# Recognition of a DUF4286 protein by a nanobody

A methionine sits in a loop of the target, a DUF4286 domain-containing protein from Bacteroidota, with a run of acidic residues on one side and a pair of glycines on the other. Its flexible, nonpolar side chain stands out in that charged neighborhood.

Target sequence: MFIHNETINVDESINEKWLTWMHDVNIPAILETGKFISIKLCHVLVEEDMGGITYAVQYTAANKTDLQQFLAEESYKFKEAEMKLFSGKFGTFATQLKVISEISK

Starting nanobody: QVQLVETGGGLVQAGGSLRLSCATSGFTIDGYLVGWYRQAPGKERELVASIYGADRIKYADSVKGRFTISRDNAKNTISLEMNSLKPDDTAVYYCNIRGPGPDGLNNWGQGTQVTVSS

The structures and binding changes described here were predicted by computation, not observed in experiments. Each mutant was made from the running best and compared with it. Substitutions are always in the binder, and numbering is sequential along each chain, with no antibody scheme applied.

## R98->K/N106->D

Applied to the starting binder, R98->K/N106->D was predicted to be detrimental to binding. These CDR3 substitutions exchanged one positive side chain for another and added a negative one. Neither design could be placed reliably on the target, so no contacts explained the decline. The start remained the running best.

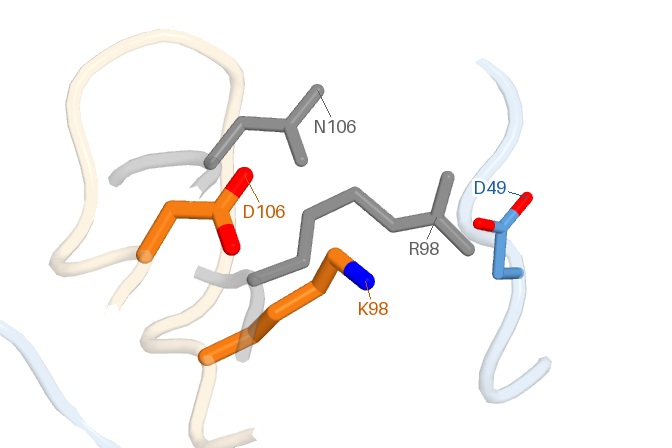
R98->K/N106->D with target D49; in close-ups, old side chains are gray, new ones orange and target residues blue. The close-ups each come from a single predicted structure, whose polar contacts are dashed; the text counts only contacts that most of the models share.

## L33->V/G53->H/R56->K

Relative to the running best, L33->V/G53->H/R56->K made a far better predicted binder. A defined pose emerged, with V33 in CDR1 resting against target M50. In CDR2, H53 hydrogen-bonded to the side chain and backbone of target N9 and lay against V10, D11 and K89 through G91. Binder K56 formed salt bridges with target D11 and E12 while also touching M50.

Lysine plausibly suited this spot by offering a charged tip to the acids and a hydrocarbon stem to the methionine. No substitution could be credited alone, and all three were carried forward.

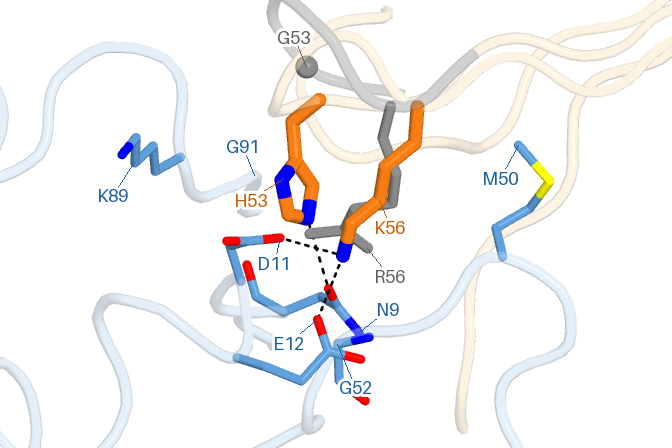
G53->H/R56->K with target N9, D11, E12, M50, K89 and G91.

## H53->D/P100->K

When placed in the running best, H53->D/P100->K shifted modelled binding sharply for the worse. H53 had bonded to target N9, and P100 in CDR3 had leaned on target T54 and F93, but the mutant found no dependable pose. Aspartate may have been repelled by target D11, or losing proline may have loosened CDR3. Neither was kept.

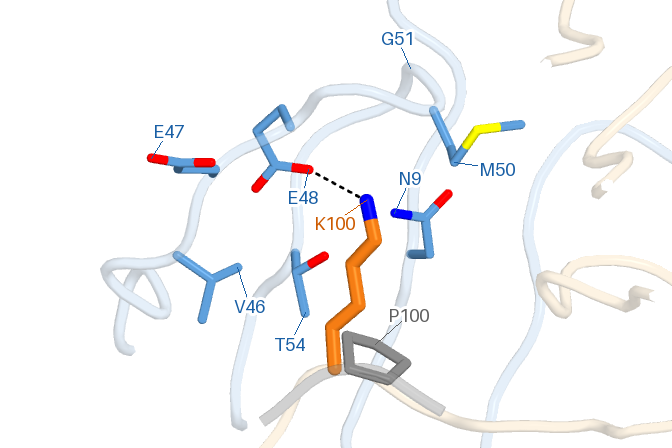
P100->K with target N9, E48, M50 and T54.

## H53->F/D103->L

With H53->F/D103->L on the binder, predicted binding fell far below the running best. In a shifted pose, F53 still touched target N9 and G91, but its ring could not supply histidine's hydrogen bonds. In CDR3, D103 had hydrogen-bonded to target N5, T7 and T95, whereas L103 only grazed F93. Removing polar groups at either position could have caused the loss, and the pair was discarded.

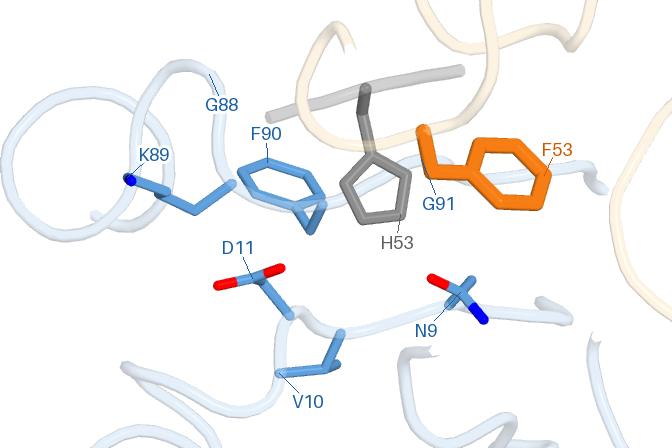
H53->F with target N9 through D11 and G88 through G91.

## Y32->H/P100->L

Y32->H/P100->L amounted to a large predicted setback. H32 in CDR1 preserved tyrosine's contact with target F93, but L100 gave up proline's packing against T54 and scarcely reached F93. The binder shifted, gaining a hydrogen bond from its Y37 to target D49 but losing those from its H53 to target N9. The cost may therefore have spread beyond the substituted loops. The running best stood.

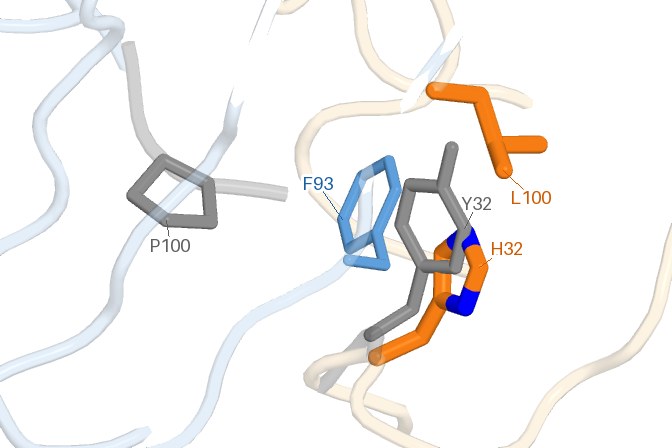
Y32->H/P100->L with target F93, the old binder laid onto the new pose.

## D30->S/Y52->E/D103->E

For D30->S/Y52->E/D103->E, the prediction was greatly reduced binding. Binder D30 had only brushed the target, but Y52 had packed against target N9 and M50, and D103 had bonded to N5, T7 and T95. No reliable pose remained. Trading an aromatic ring for an acid near an acidic loop was one plausible cause, and the longer side chain at 103 another. None was retained.

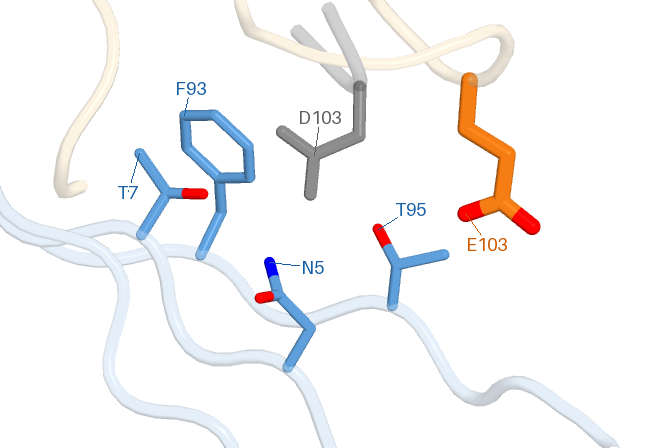
D103->E with target N5, T7, F93 and T95, the mutant laid onto the earlier pose.

## I57->M/P100->E

Applied to this binder, I57->M/P100->E was predicted to be beneficial. M57 in CDR2, like isoleucine before it, made only glancing contact with target M50. The visible change was in CDR3: where P100 had rested on target T54 and F93, E100 paired its backbone with that of A94, packed against Q96 and hydrogen-bonded to the Q96 backbone.

The pose shifted as well. Binder D30 gained hydrogen bonds to target S87 and the G88 backbone, while binder Y32 left target F93, and binder V33 and S50 left target M50. Unlike proline, glutamate has a backbone NH and conformational freedom, which may have helped it meet the target strand, although its effect was not isolated. Both substitutions were carried forward.

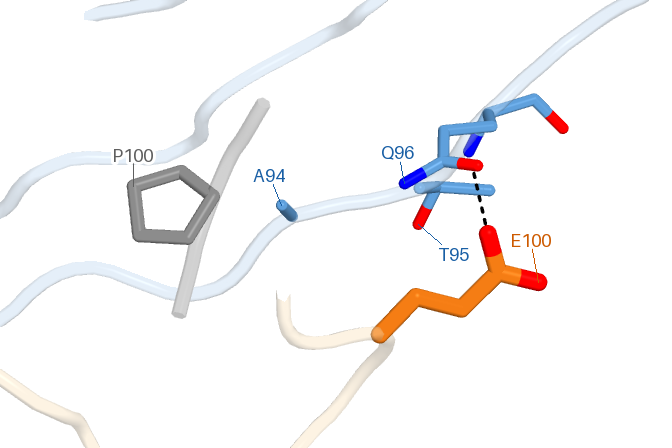
P100->E with target A94, T95 and Q96, the old binder laid onto the new pose.

## G31->Y/L105->P

Relative to the running best, G31->Y/L105->P made a far poorer predicted binder. The backbone of G31 in CDR1 had hydrogen-bonded to target K79 and T92. Y31 merely skimmed F90 and G91 in a different pose, suggesting that its ring prevented so close an approach. Binder position 105 had no lasting target contact in either design, though proline could have distorted CDR3. The pair was dropped.

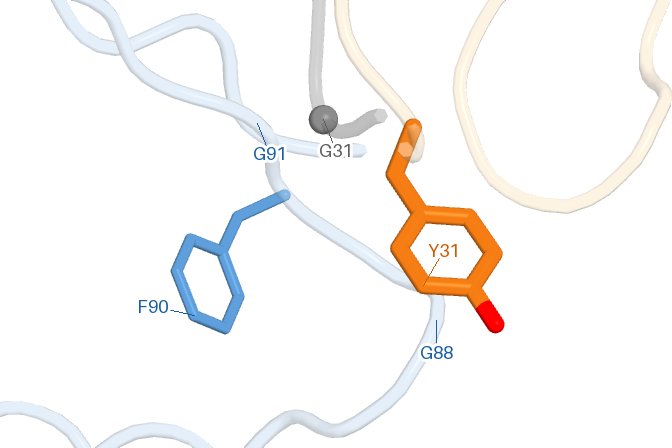
G31->Y with target G88, F90 and G91, the old binder laid onto the new pose.

## T28->A/E100->L

When placed in the running best, T28->A/E100->L caused a large unfavorable shift in computed binding. T28 in CDR1 had touched target M83, on a helix, and E100 had engaged target A94 and Q96. The mutant could not be positioned with confidence. Alanine may have been too short to reach M83, and leucine lacked glutamate's polar end. Neither was adopted.

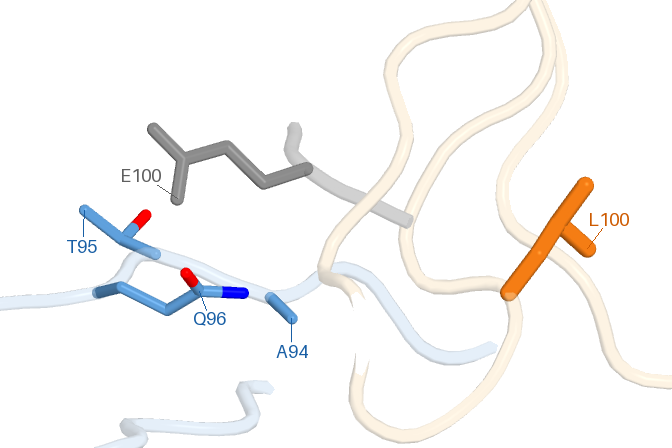
E100->L with target A94, T95 and Q96, the mutant laid onto the earlier pose.

## D30->N/Y32->M

With D30->N/Y32->M on the binder, expected binding went steeply down. The nanobody took a different pose, in which N30 lost aspartate's bonds to target S87 and G88 and hardly met T92, while M32 lay on target F93 instead of K79. The carboxylate may have been a better hydrogen-bond acceptor here than the amide, but losing the aromatic ring could also have mattered. The running best was unchanged.

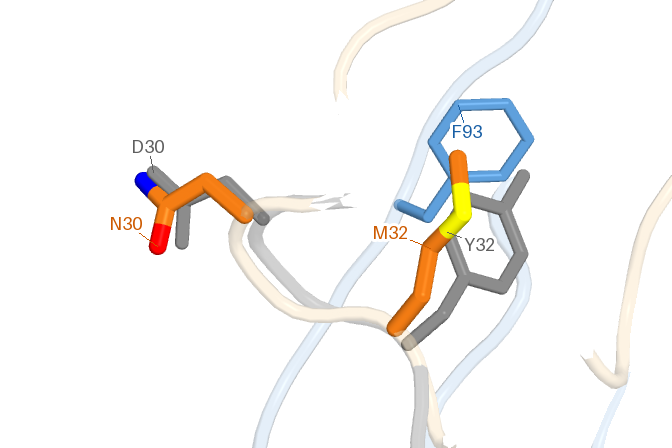
D30->N/Y32->M with target F93, the old binder laid onto the new pose.

## Y32->L/H53->R

Y32->L/H53->R was a major setback in the predictions. Y32 had packed against target K79, and H53 had fitted among target N9, D11, K89 and F90. No settled pose survived the change. Arginine might have paired with D11, but its length and the nearby positive K89 may have counted against it, and leucine's share was unknown. Both were set aside.

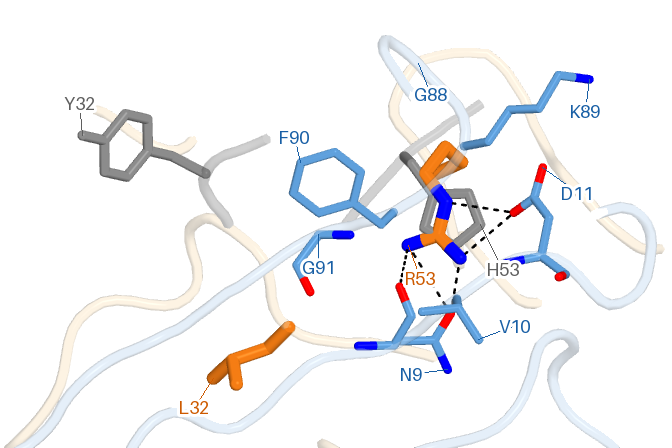
Y32->L/H53->R with target N9 through D11 and G88 through G91.

## H53->L/E100->W

For H53->L/E100->W, the prediction was much weaker binding. The substitutions removed side chains that had hydrogen-bonded to target N9 and the Q96 backbone, and the mutant had no well-defined placement. Bulky hydrophobic groups seemed poorly matched to at least one of these polar patches. Neither was carried forward.

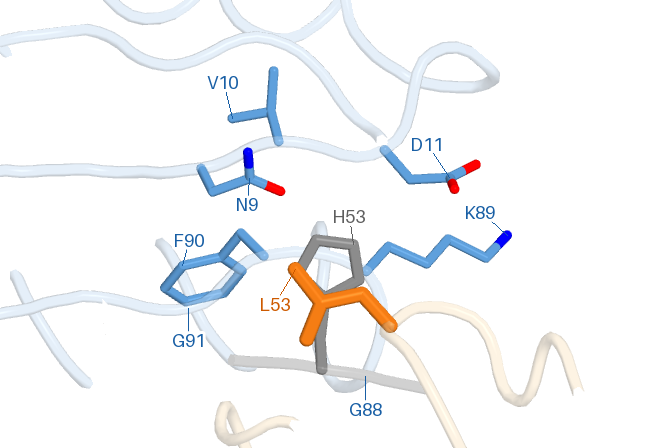
H53->L with target N9 through D11 and G88 through G91.

## H53->T/R98->K

Applied to this binder, H53->T/R98->K was predicted to benefit binding. T53 gave up histidine's hydrogen bonds to target N9 and settled against G88, K89 and F90, while binder Y52 gained contact with target G91. K98 lay against target F93, as arginine had.

The bonds to N9 were evidently dispensable in this setting. The smaller threonine may have let CDR2 fit more closely, but the gain could not be assigned to either substitution. Both entered the running best, even though R98->K had earlier been part of a poorer mutant.

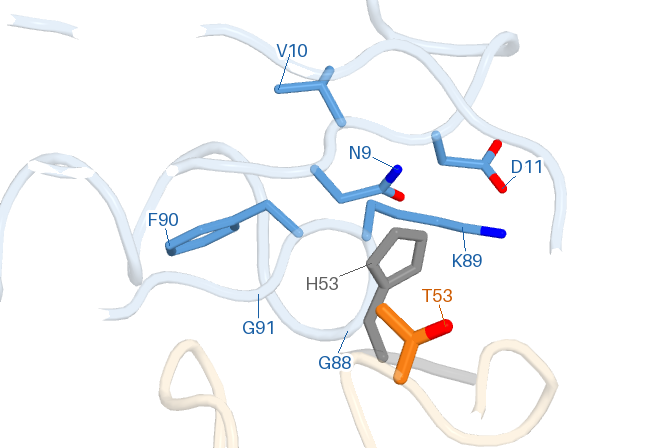
H53->T with target N9 through D11 and G88 through G91.

## T53->H/D103->L

Relative to the running best, T53->H/D103->L made a roughly equivalent predicted binder. H53 recovered a hydrogen bond to target N9 and binder E100 regained its bond to the Q96 backbone, while binder Y52 lost target G91. D103 by now only grazed target A72, and L103 made no persistent contact.

Unless opposing effects cancelled, histidine and threonine served about equally well, and position 103 mattered little in this pose. The running best kept T53 and D103.

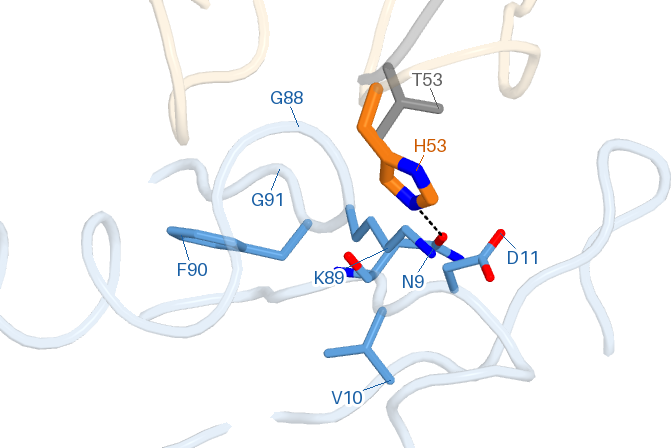
T53->H with target N9 through D11 and G88 through G91.

## G31->Y/E100->I

When placed in the running best, G31->Y/E100->I moved modelled binding far in the unfavorable direction. G31 and E100 had paired backbone to backbone with target T92 and A94, respectively, and the mutant had no trustworthy pose. Both new residues could still form backbone bonds in principle, so crowding by tyrosine or loss of the polar side chain beside target Q96 seemed the likelier causes. The pair was rejected.

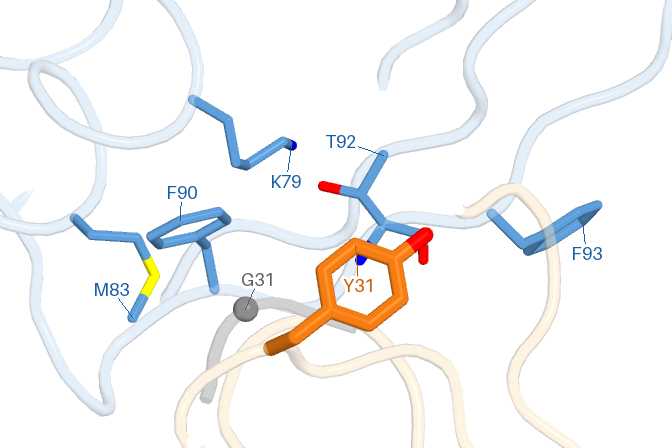
G31->Y with target K79, M83, F90, T92 and F93, the mutant laid onto the earlier pose.

## T53->V/G99->P/D103->Y

With T53->V/G99->P/D103->Y on the binder, predicted binding dropped far below the running best. In a different pose, V53 kept threonine's contacts with target K89 and F90, left G88 and bonded through its backbone to N9. Binder G99 and D103 had scarcely met the target, whereas P99 packed against F93, and Y103 touched N5 and hydrogen-bonded to Q58.

These contacts did not explain the loss, although proline may have bent CDR3 away from its earlier fit. None of the substitutions was kept.

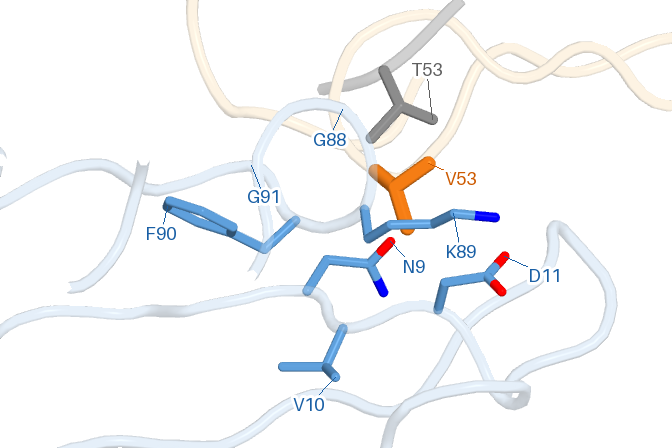
T53->V with target N9 through D11 and G88 through G91.

## The resulting design

The best design overall came from the H53->T/R98->K mutant and differed from the start by L33->V/G53->T/R56->K/I57->M/R98->K/P100->E. It had a confidently modelled interface and was predicted to bind far better than the start.

Its sequence: QVQLVETGGGLVQAGGSLRLSCATSGFTIDGYVVGWYRQAPGKERELVASIYTADKMKYADSVKGRFTISRDNAKNTISLEMNSLKPDDTAVYYCNIKGEGPDGLNNWGQGTQVTVSS

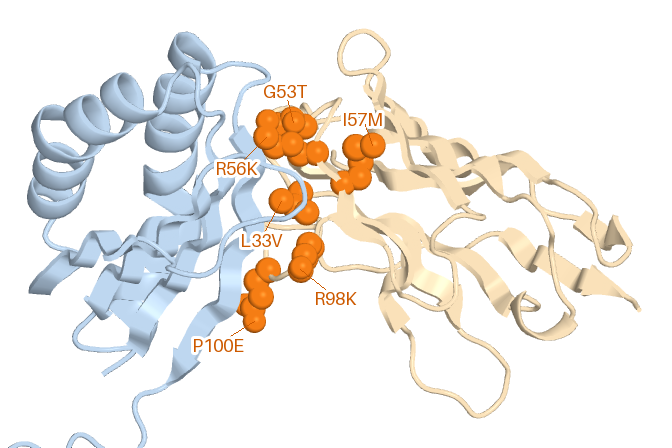
The whole complex, with the target pale blue, the binder pale orange and side chains that differ from the start as orange spheres.

## What this target wants from a binder

The predictions favored a binder that laid its backbone against the target strand, with G31 and V33 bonding to target T92, and E100 to target A94. They favored glycine at 31, an acidic hydrogen-bond acceptor at 30 for target S87 and G88, and glutamate at 100 beside target Q96. Binder V33, Y52 and K98 supplied nonpolar surface for target F93, while T28 and Y32 rested on the helical target residues M83 and K79.

Around target M50, the favored arrangement combined an aromatic ring at 52 with lysines at 56 and 58, which touched the methionine while forming salt bridges with target D11 and E48, respectively. Position 53 did best with a modestly sized polar side chain, threonine or histidine.

The predictions disfavored mutants with tyrosine at 31, with lysine or a bulky hydrophobic residue at 100, or with aspartate, arginine or a hydrophobic residue at 53, as well as those replacing D30, Y32 or Y52. Each such change came with others, so these are cautions drawn from combinations.